A minibinder against an Acinetobacter DUF4760 protein

The target is a protein from Acinetobacter that contains a DUF4760 domain, and the sequence used here may be just one domain of it. Its binding site is mostly helical and mixes hydrophobic side chains with polar and charged ones. All structures and outcomes below are computed predictions, and none has been tested by experiment.

Target sequence: MIGWLYAGRFQFISTIKSHSIQALMNSRLSDSYTEKFDSITKAVERLKKTQNNKDCLTEFDNLNTQEKLDLRYVLNFYEYISIGIRNNEFDEFLLKQMMRSQLINTFIYFEKYIEDIQKEQPTALINLIQLAIRWKK

Starting binder, 79 residues: SLAEARRAKVREIVRRGDYDESPALHALLDEVFREARAKLKAAESLPPEEKQRRRNEILGEDVFDLLSVALKELREARR

Backbone model:
């Protein structure tokens, strides 16, 4: 919906520029996106208060069912962004300005969960991992 | 206008700073997104034609144009 409403403004912007702006608008103007990211932020803070946050796999197992679904949404969103960057569908630097810290922190906090997913699905989240490593530098 | 002031502010921040992540740019854009969500929610109660015009103003002038400036400045700063 949002993308076609801006057809006149997109007329003069390259496809890469338009896709990057749309990705930010579609995610950041969505109540659903905001709620899921807020849920994960609160879950991480809750887990930090209770115990040592170095045991991310154990801490993830303390997530409730909704928090686990929200985490999957967030990880899948970052994988989508990472694929778009890899394929030159997005301008990496605009997205980096808005997403760098949150993407890296999500990867670090849930690294063991991501590894566990990959035991069952070896190619899952691979672009997220590659981007997180590159953005950390 | 506020929109024009924000576009000028984005240019200032990007031209002054690094490419990786600017806390000032992030905070400004995050506030703009928060405001836009609130305005879009308020617009839901308008008649269909007025709702569409109001949504186009919010999404176009407040958000899209600002992000276009940010993208342009970030690409130019890399040259």
């Amino acid at each position: 919906m949002i993308g076609w409403l801006y057809a006149g403004r997109f007329q003069f912007i390259s496809t890469i520029k338009s896709h990057s702006i749309q990705a930010l608008m579609n995610s950041r103007l969505s109540d659903s996106y905001t709620e899921k990211f807020d849920s994960i932020t609160k879950a991480v803070e809750r887990l930090k208060k209770t115990q040592n946050n170095k045991d991310c796999l154990t801490e993830f197992d303390n997530l409730n069912t909704q928090e686990k679904l929200d985490l999957r949404y967030v990880l899948n969103f970052y994988e989508y962004i990472s694929i778009g960057i890899r394929n030159n569908e997005f301008d990496e630097f605009l997205l980096k300005q808005m997403m760098r810290s949150q993407l890296i922190n999500t990867f670090i906090y849930f690294e063991k969960y991501i590894e566990d997913i990959q035991k069952e699905q070896p190619t899952a989240l691979i672009n997220l991992i590659q981007l997180a490593i590159r953005w950390k530098k | 206008s506020l929109a024009e002031a924000r576009r000028a502010k984005v240019r200032e921040i990007v031209r002054r700073g690094d490419y990786d992540e600017s806390p000032a740019l992030h905070a400004l854009l995050d506030e703009v997104f928060r405001e836009a969500r609130a305005k879009l929610k308020a617009a839901e109660s308008l008649p269909p034609e007025e709702k569409q015009r109001r949504r186009n103003e919010i999404l176009g002038e407040d958000v899209f144009d600002l992000l276009s400036v940010a993208l342009k400045e970030l690409r130019e700063a890399r040259r």

The site spans two stretches of the target, Ile16 to Thr34 and Asp91 to Gln102. The binder meets it with its second and third helices and nearby loops. Each mutant is made from the running best, initially the starting binder, and is compared with it.

The first mutant has phenylalanine in place of Leu71, in the binder's third helix, and predicted binding moves sharply upward. The leucine lies against the target's Lys17, Asp91 and Leu94. The ring keeps Leu94 and reaches Ser20, Ile21, Leu24 and Met98, so it probably fills a largely hydrophobic patch more fully. The binder's Asp20 loses its salt bridge to the target's Lys96, evidently a tolerable cost. This mutant becomes the running best.

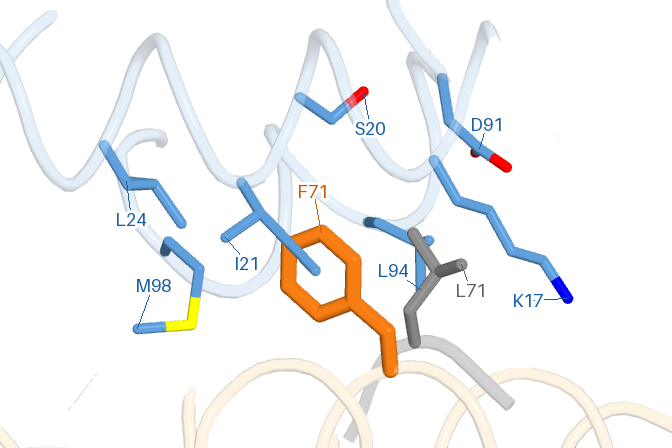
Phenylalanine (orange) in place of Leu71 (gray), with target residues in blue, including Ile21, Leu24, Leu94 and Met98. These views use one predicted model apiece and draw its polar contacts as dashes; the text goes by what most predictions agree on, which may be fewer bonds.

With leucine in place of Phe64 and serine in place of Arg75, both in the third helix, the binder is predicted to bind far worse. Phe64 had covered a broad target surface including Tyr6, Ile13, Ile21 and Met25, while Arg75 had paired with the target's Asp91. Shorter side chains could weaken both contacts, but the mutant cannot be placed reliably on the target, and neither edit can be singled out.

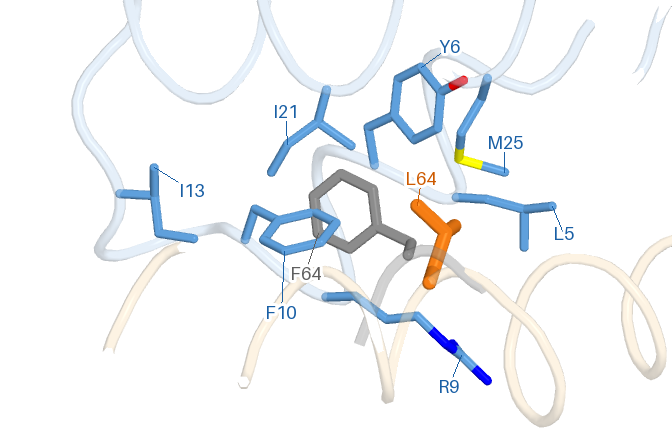
Leucine in place of Phe64, with target residues including Tyr6, Ile13, Ile21 and Met25.

The binder is next changed by glutamine in place of Ala70, and what follows is a large impairment of modelled binding. The alanine, in the third helix, has no lasting contact with the target, and the glutamine only grazes the target's Met98. A backbone hydrogen bond between the binder's Glu21 and the target's Gln97 disappears, but the contacts do little to explain so large a loss.

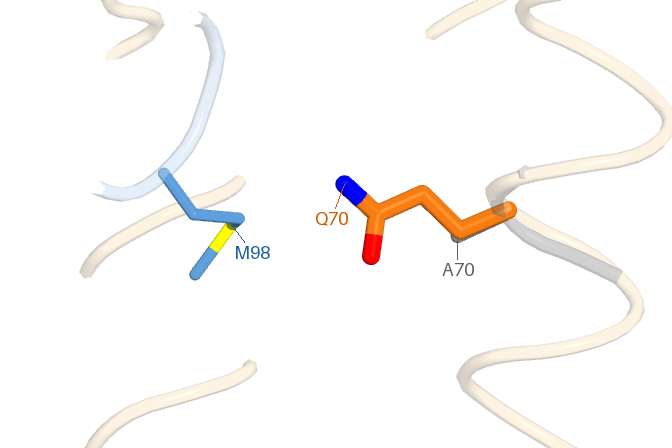
Glutamine in place of Ala70, with the target's Met98.

Introduced into the second helix, alanine in place of Leu29 is a major setback for predicted binding. Both side chains touch the target's Met98, but a methyl group offers much less surface than a leucine. The likely cause is a looser hydrophobic fit around the methionine, although contacts in the binder's loop also rearrange.

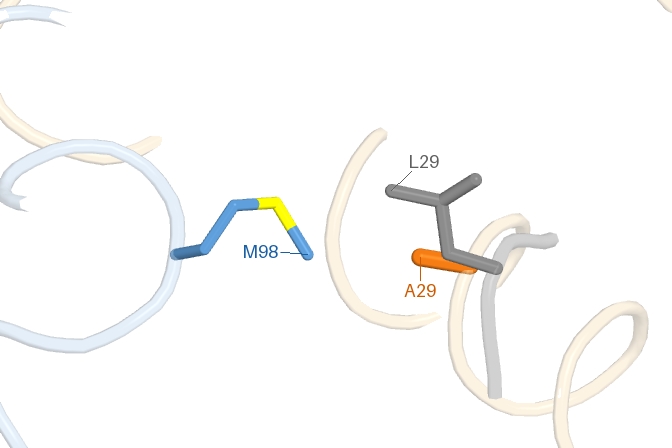
Alanine in place of Leu29, with the target's Met98.

For arginine in place of Tyr19 together with tryptophan in place of Glu21, both in the loop before the second helix, the computed verdict is destabilizing for binding. The tyrosine's faint contact with the target's Gln97 is lost. Glu21 had formed a salt bridge with the target's Arg100 and hydrogen bonds with Gln97 and Ser101, whereas tryptophan merely rests against Lys96 and Arg100. Losing this polar network is a plausible cause, though the edits are not tested apart.

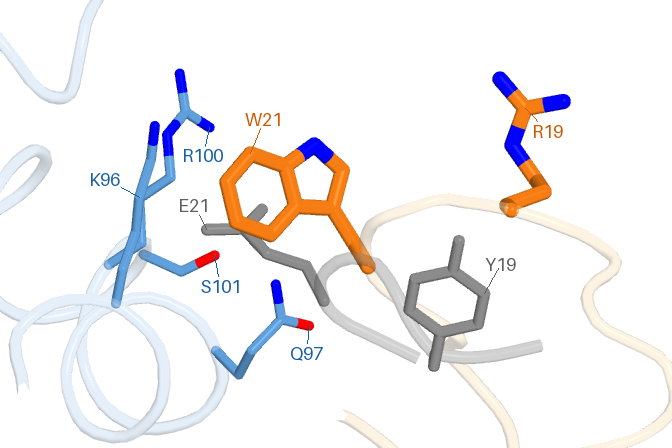
Arginine in place of Tyr19 and tryptophan in place of Glu21, with the target's Lys96, Gln97, Arg100 and Ser101.

Per the model, binding after alanine in place of Arg55 and histidine in place of Leu74 moves steeply downward. Within the third helix, Arg55 had only brushed the target's Trp4, and Leu74 had lain against its Gln97. A polar ring may fit there less well than leucine, but no dependable binding arrangement emerges to show which edit matters.

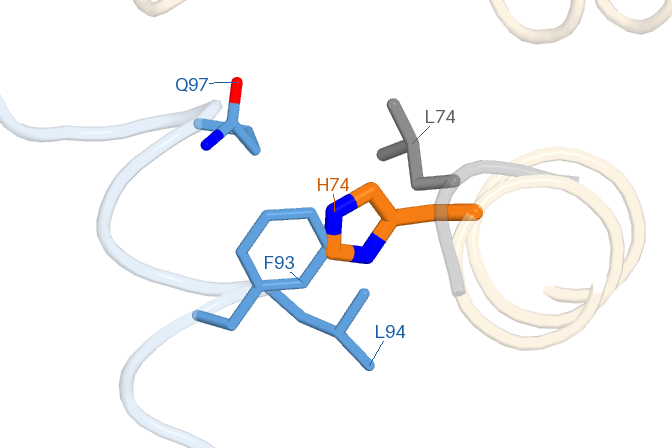
Histidine in place of Leu74, laid onto the earlier design's pose, with the target's Phe93, Leu94 and Gln97.

As for serine in place of Gly17, the binder is expected to bind about as well as before. Neither residue holds a contact with the target from this loop position. The binder's nearby Glu21 trades its salt bridge with the target's Arg100 for a hydrogen bond to that residue's backbone. The edit is not kept.

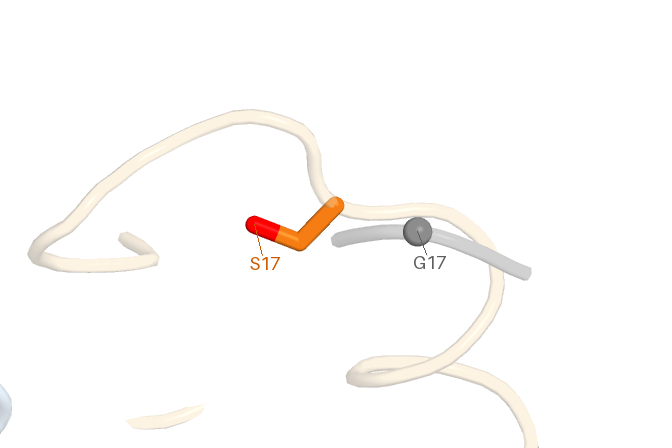
Serine in place of Gly17, with no target residue near enough to draw.

Lysine in place of Arg75 has no net effect on predicted binding. The lysine preserves the positive charge and the salt bridge to the target's Asp91, and also touches Leu94. Either basic residue appears to serve here, and the running best keeps its arginine.

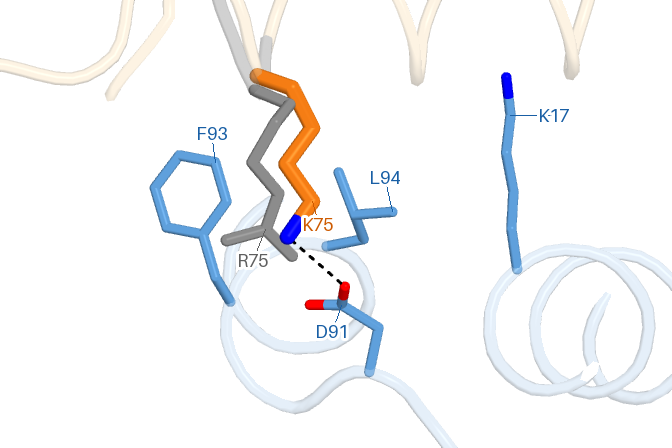
Lysine in place of Arg75, with the target's Lys17, Asp91, Phe93 and Leu94.

Introduced together, glutamine in place of Ala70 and lysine in place of Arg75 are an improvement for predicted binding. Gln70 now lies against the target's Leu94 and hydrogen bonds to Gln97, while Lys75 gives up the salt bridge to Asp91. In the binder's loop, Asp18 gains a backbone hydrogen bond to Gln97, and Asp20 regains its pairing with Lys96.

Separately, the glutamine was strongly unfavorable in the model and the lysine neutral, so the gain belongs to the combination. Perhaps the lysine lets the helix settle where the glutamine can find a partner. Both edits join Phe71 in the running best.

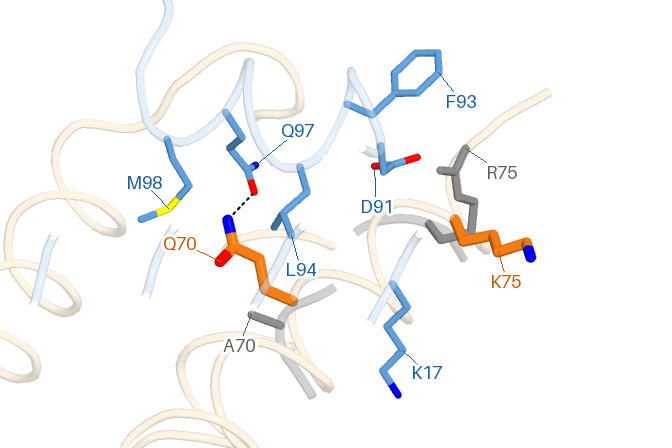
Glutamine in place of Ala70 and lysine in place of Arg75, with target residues including Asp91, Leu94 and Gln97.

For glutamate in place of Phe33, the model's verdict is strongly destabilizing for binding. From the second helix, the ring had contacted the target's Arg28, Leu29 and Met98. Glutamate might seem a partner for the arginine, yet the mutant finds no convincing position on the target. Putting a charge against the leucine and methionine, and removing the ring, probably costs more than any ion pair could repay.

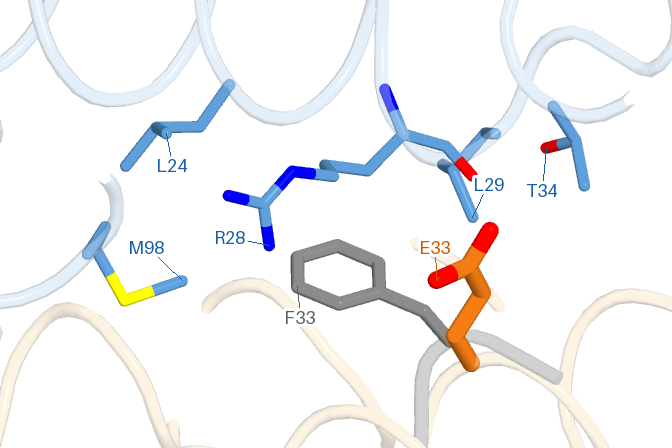
Glutamate in place of Phe33, laid onto the earlier design's pose, with target residues including Arg28, Leu29 and Met98.

With arginine in place of Phe64, modelled binding moves far downward. The phenylalanine lies against the target's Ile21 and Met25. Arginine keeps Met25 and adds a hydrogen bond to Gln22, but loses Ile21, and several polar contacts of the binder's loop vanish too. This single edit suggests that a new hydrogen bond is a poor substitute for the ring's nonpolar surface.

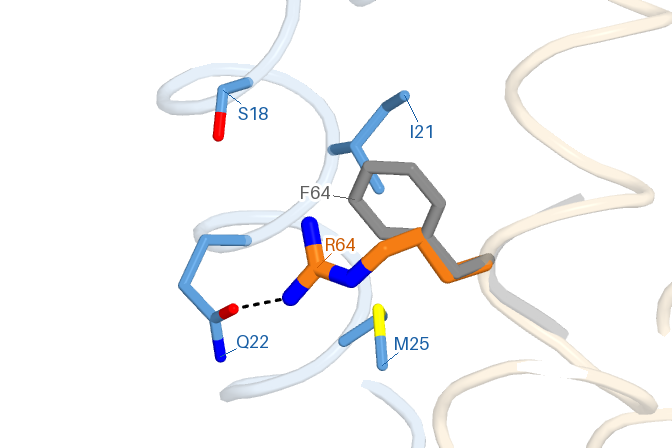
Arginine in place of Phe64, with the target's Ser18, Ile21, Gln22 and Met25.

Given glutamate in place of Arg78, near its C terminus, the binder ends up binding worse in the prediction. Both side chains touch the target's Phe93, but only arginine forms a salt bridge with Asp91. Reversing the charge removes that attraction and probably adds repulsion, at an aspartate that the binder's Lys75 does not engage in the running best.

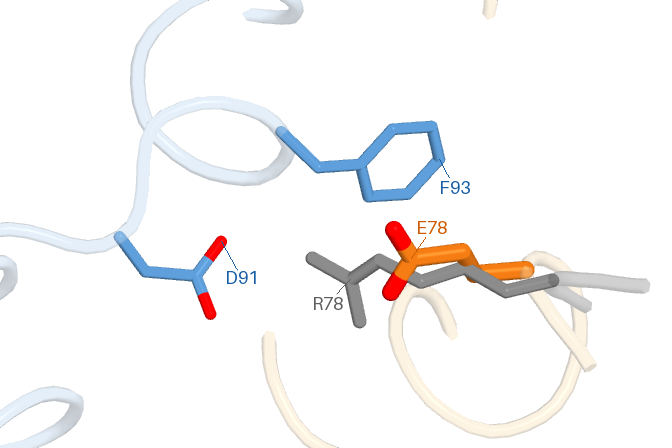
Glutamate in place of Arg78, with the target's Asp91 and Phe93.

The binder is then changed by leucine in place of Glu76, and predicted binding is essentially unaltered. Neither side chain engages the target from this part of the third helix, and no other contacts shift. Added hydrophobicity seems to earn nothing without a surface to meet, and the edit is left behind.

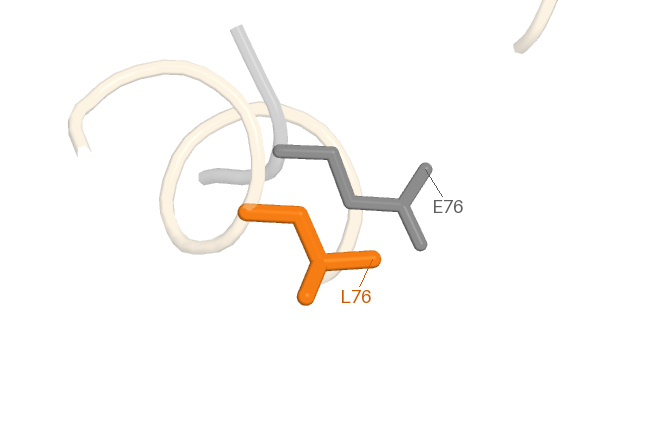
Leucine in place of Glu76, with no target residue near enough to draw.

Phenylalanine in place of Leu25, combined with methionine in place of Phe64, is a severe setback for computed binding. Leu25, in the second helix, had rested against the target's Gln97, and Phe64 against Ile21 and Met25. The mutant's placement is too uncertain to read new contacts. Every replacement of Phe64 so far accompanies a large predicted loss, but crowding by the new ring at position 25 could also contribute.

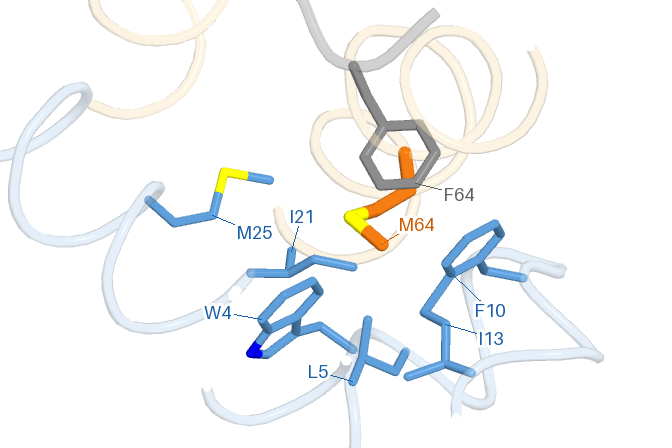
Methionine in place of Phe64, with target residues including Phe10, Ile13, Ile21 and Met25.

The predicted verdict on phenylalanine in place of Ala36, in the second helix, is heavily destabilizing for binding. The alanine just reaches the target's Leu29, whereas the ring contacts both Leu29 and Met25. Meanwhile the binder's His26 loses its hydrogen bond to the backbone of the target's Gln97, and the binder's Arg37 leaves the target's Thr34. The added bulk may push the helix out of its preferred position.

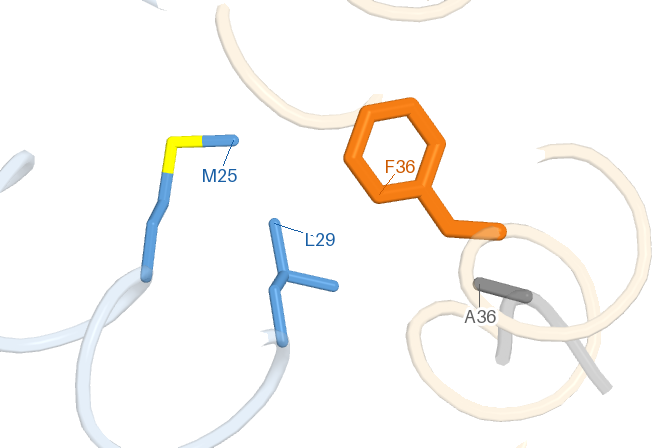
Phenylalanine in place of Ala36, with the target's Met25 and Leu29.

After proline in place of Leu59 and alanine in place of Ser68, both in the third helix, expected binding moves sharply downward. Leu59 had leaned on the target's Met25, and Ser68 had skimmed Lys17 and Ile21. No trustworthy complex is obtained. Proline lacks the amide hydrogen needed for helical hydrogen bonding, which makes it the likelier cause, though the edits are not separated.

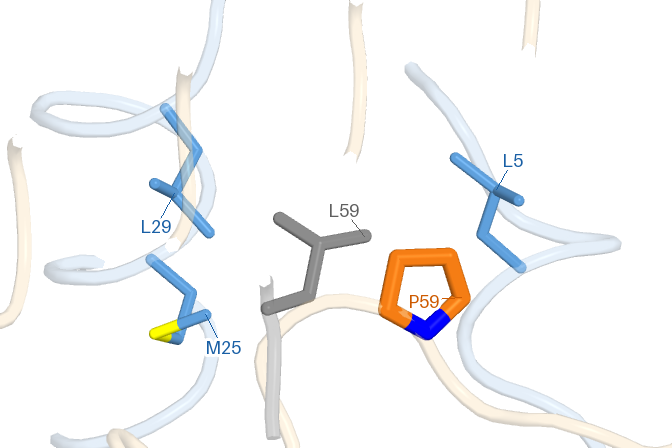
Proline in place of Leu59, with the target's Leu5, Met25 and Leu29.

As for glutamate in place of Ala38, in the second helix, together with valine in place of Lys75, the binder is predicted to bind worse. Neither position has a persistent target contact before or after, and the binder's Glu21 loses its hydrogen bond to the backbone of the target's Arg100. The contacts leave the decline largely unexplained. Valine's low helix propensity or the more negative net charge might play a part.

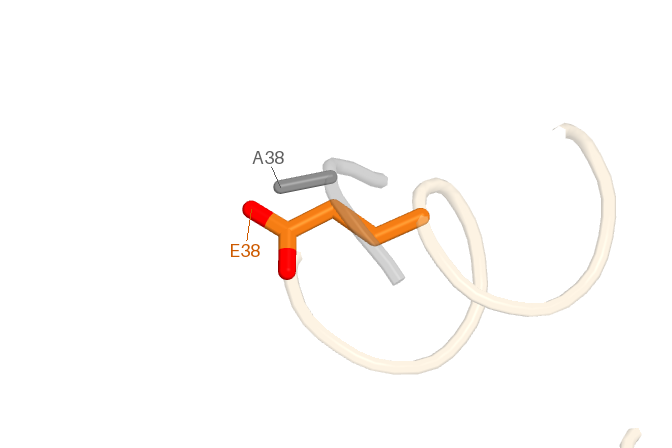
Glutamate in place of Ala38, with no target residue near enough to draw.

The best design overall carries phenylalanine in place of Leu71, glutamine in place of Ala70 and lysine in place of Arg75. It is predicted to bind far better than the starting binder, and its interface is modelled with confidence. Here Phe71 touches the target's Lys17, Asp91 and Leu94, as the original leucine did, so the ring's exact seating should be read with caution.

Final binder: SLAEARRAKVREIVRRGDYDESPALHALLDEVFREARAKLKAAESLPPEEKQRRRNEILGEDVFDLLSVQFKELKEARR

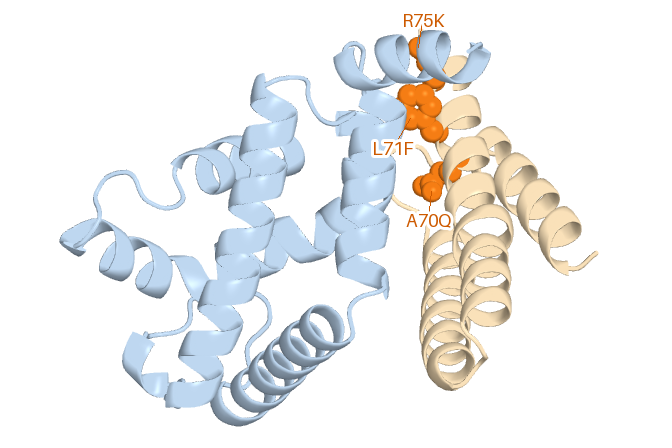
The final complex, with the target in pale blue, the binder in pale orange and the side chains that differ from the start as orange spheres.

The predictions favor a binder with large nonpolar side chains over the target's Ile21, Leu24, Met25, Leu29, Leu94 and Met98. On the binder, that means phenylalanine at positions 33, 64 and 71 and leucine at 29, supported by Leu59, Val63, Leu67 and Leu74. Around this core they favor complementary polar groups: a positive residue at binder position 78 for the target's Asp91, the acidic Asp20 and Glu21 facing the target's Lys96, Arg100 and Ser101, and glutamine at 70 for the target's Gln97, a gain seen only with lysine at 75.

They disfavor charge at binder positions 33 and 64, shrinking Leu29, a bulky ring at 36, an acid at 78 and, less certainly, proline within the third helix. The edits tried at positions 17 and 76, away from the target, make little predicted difference.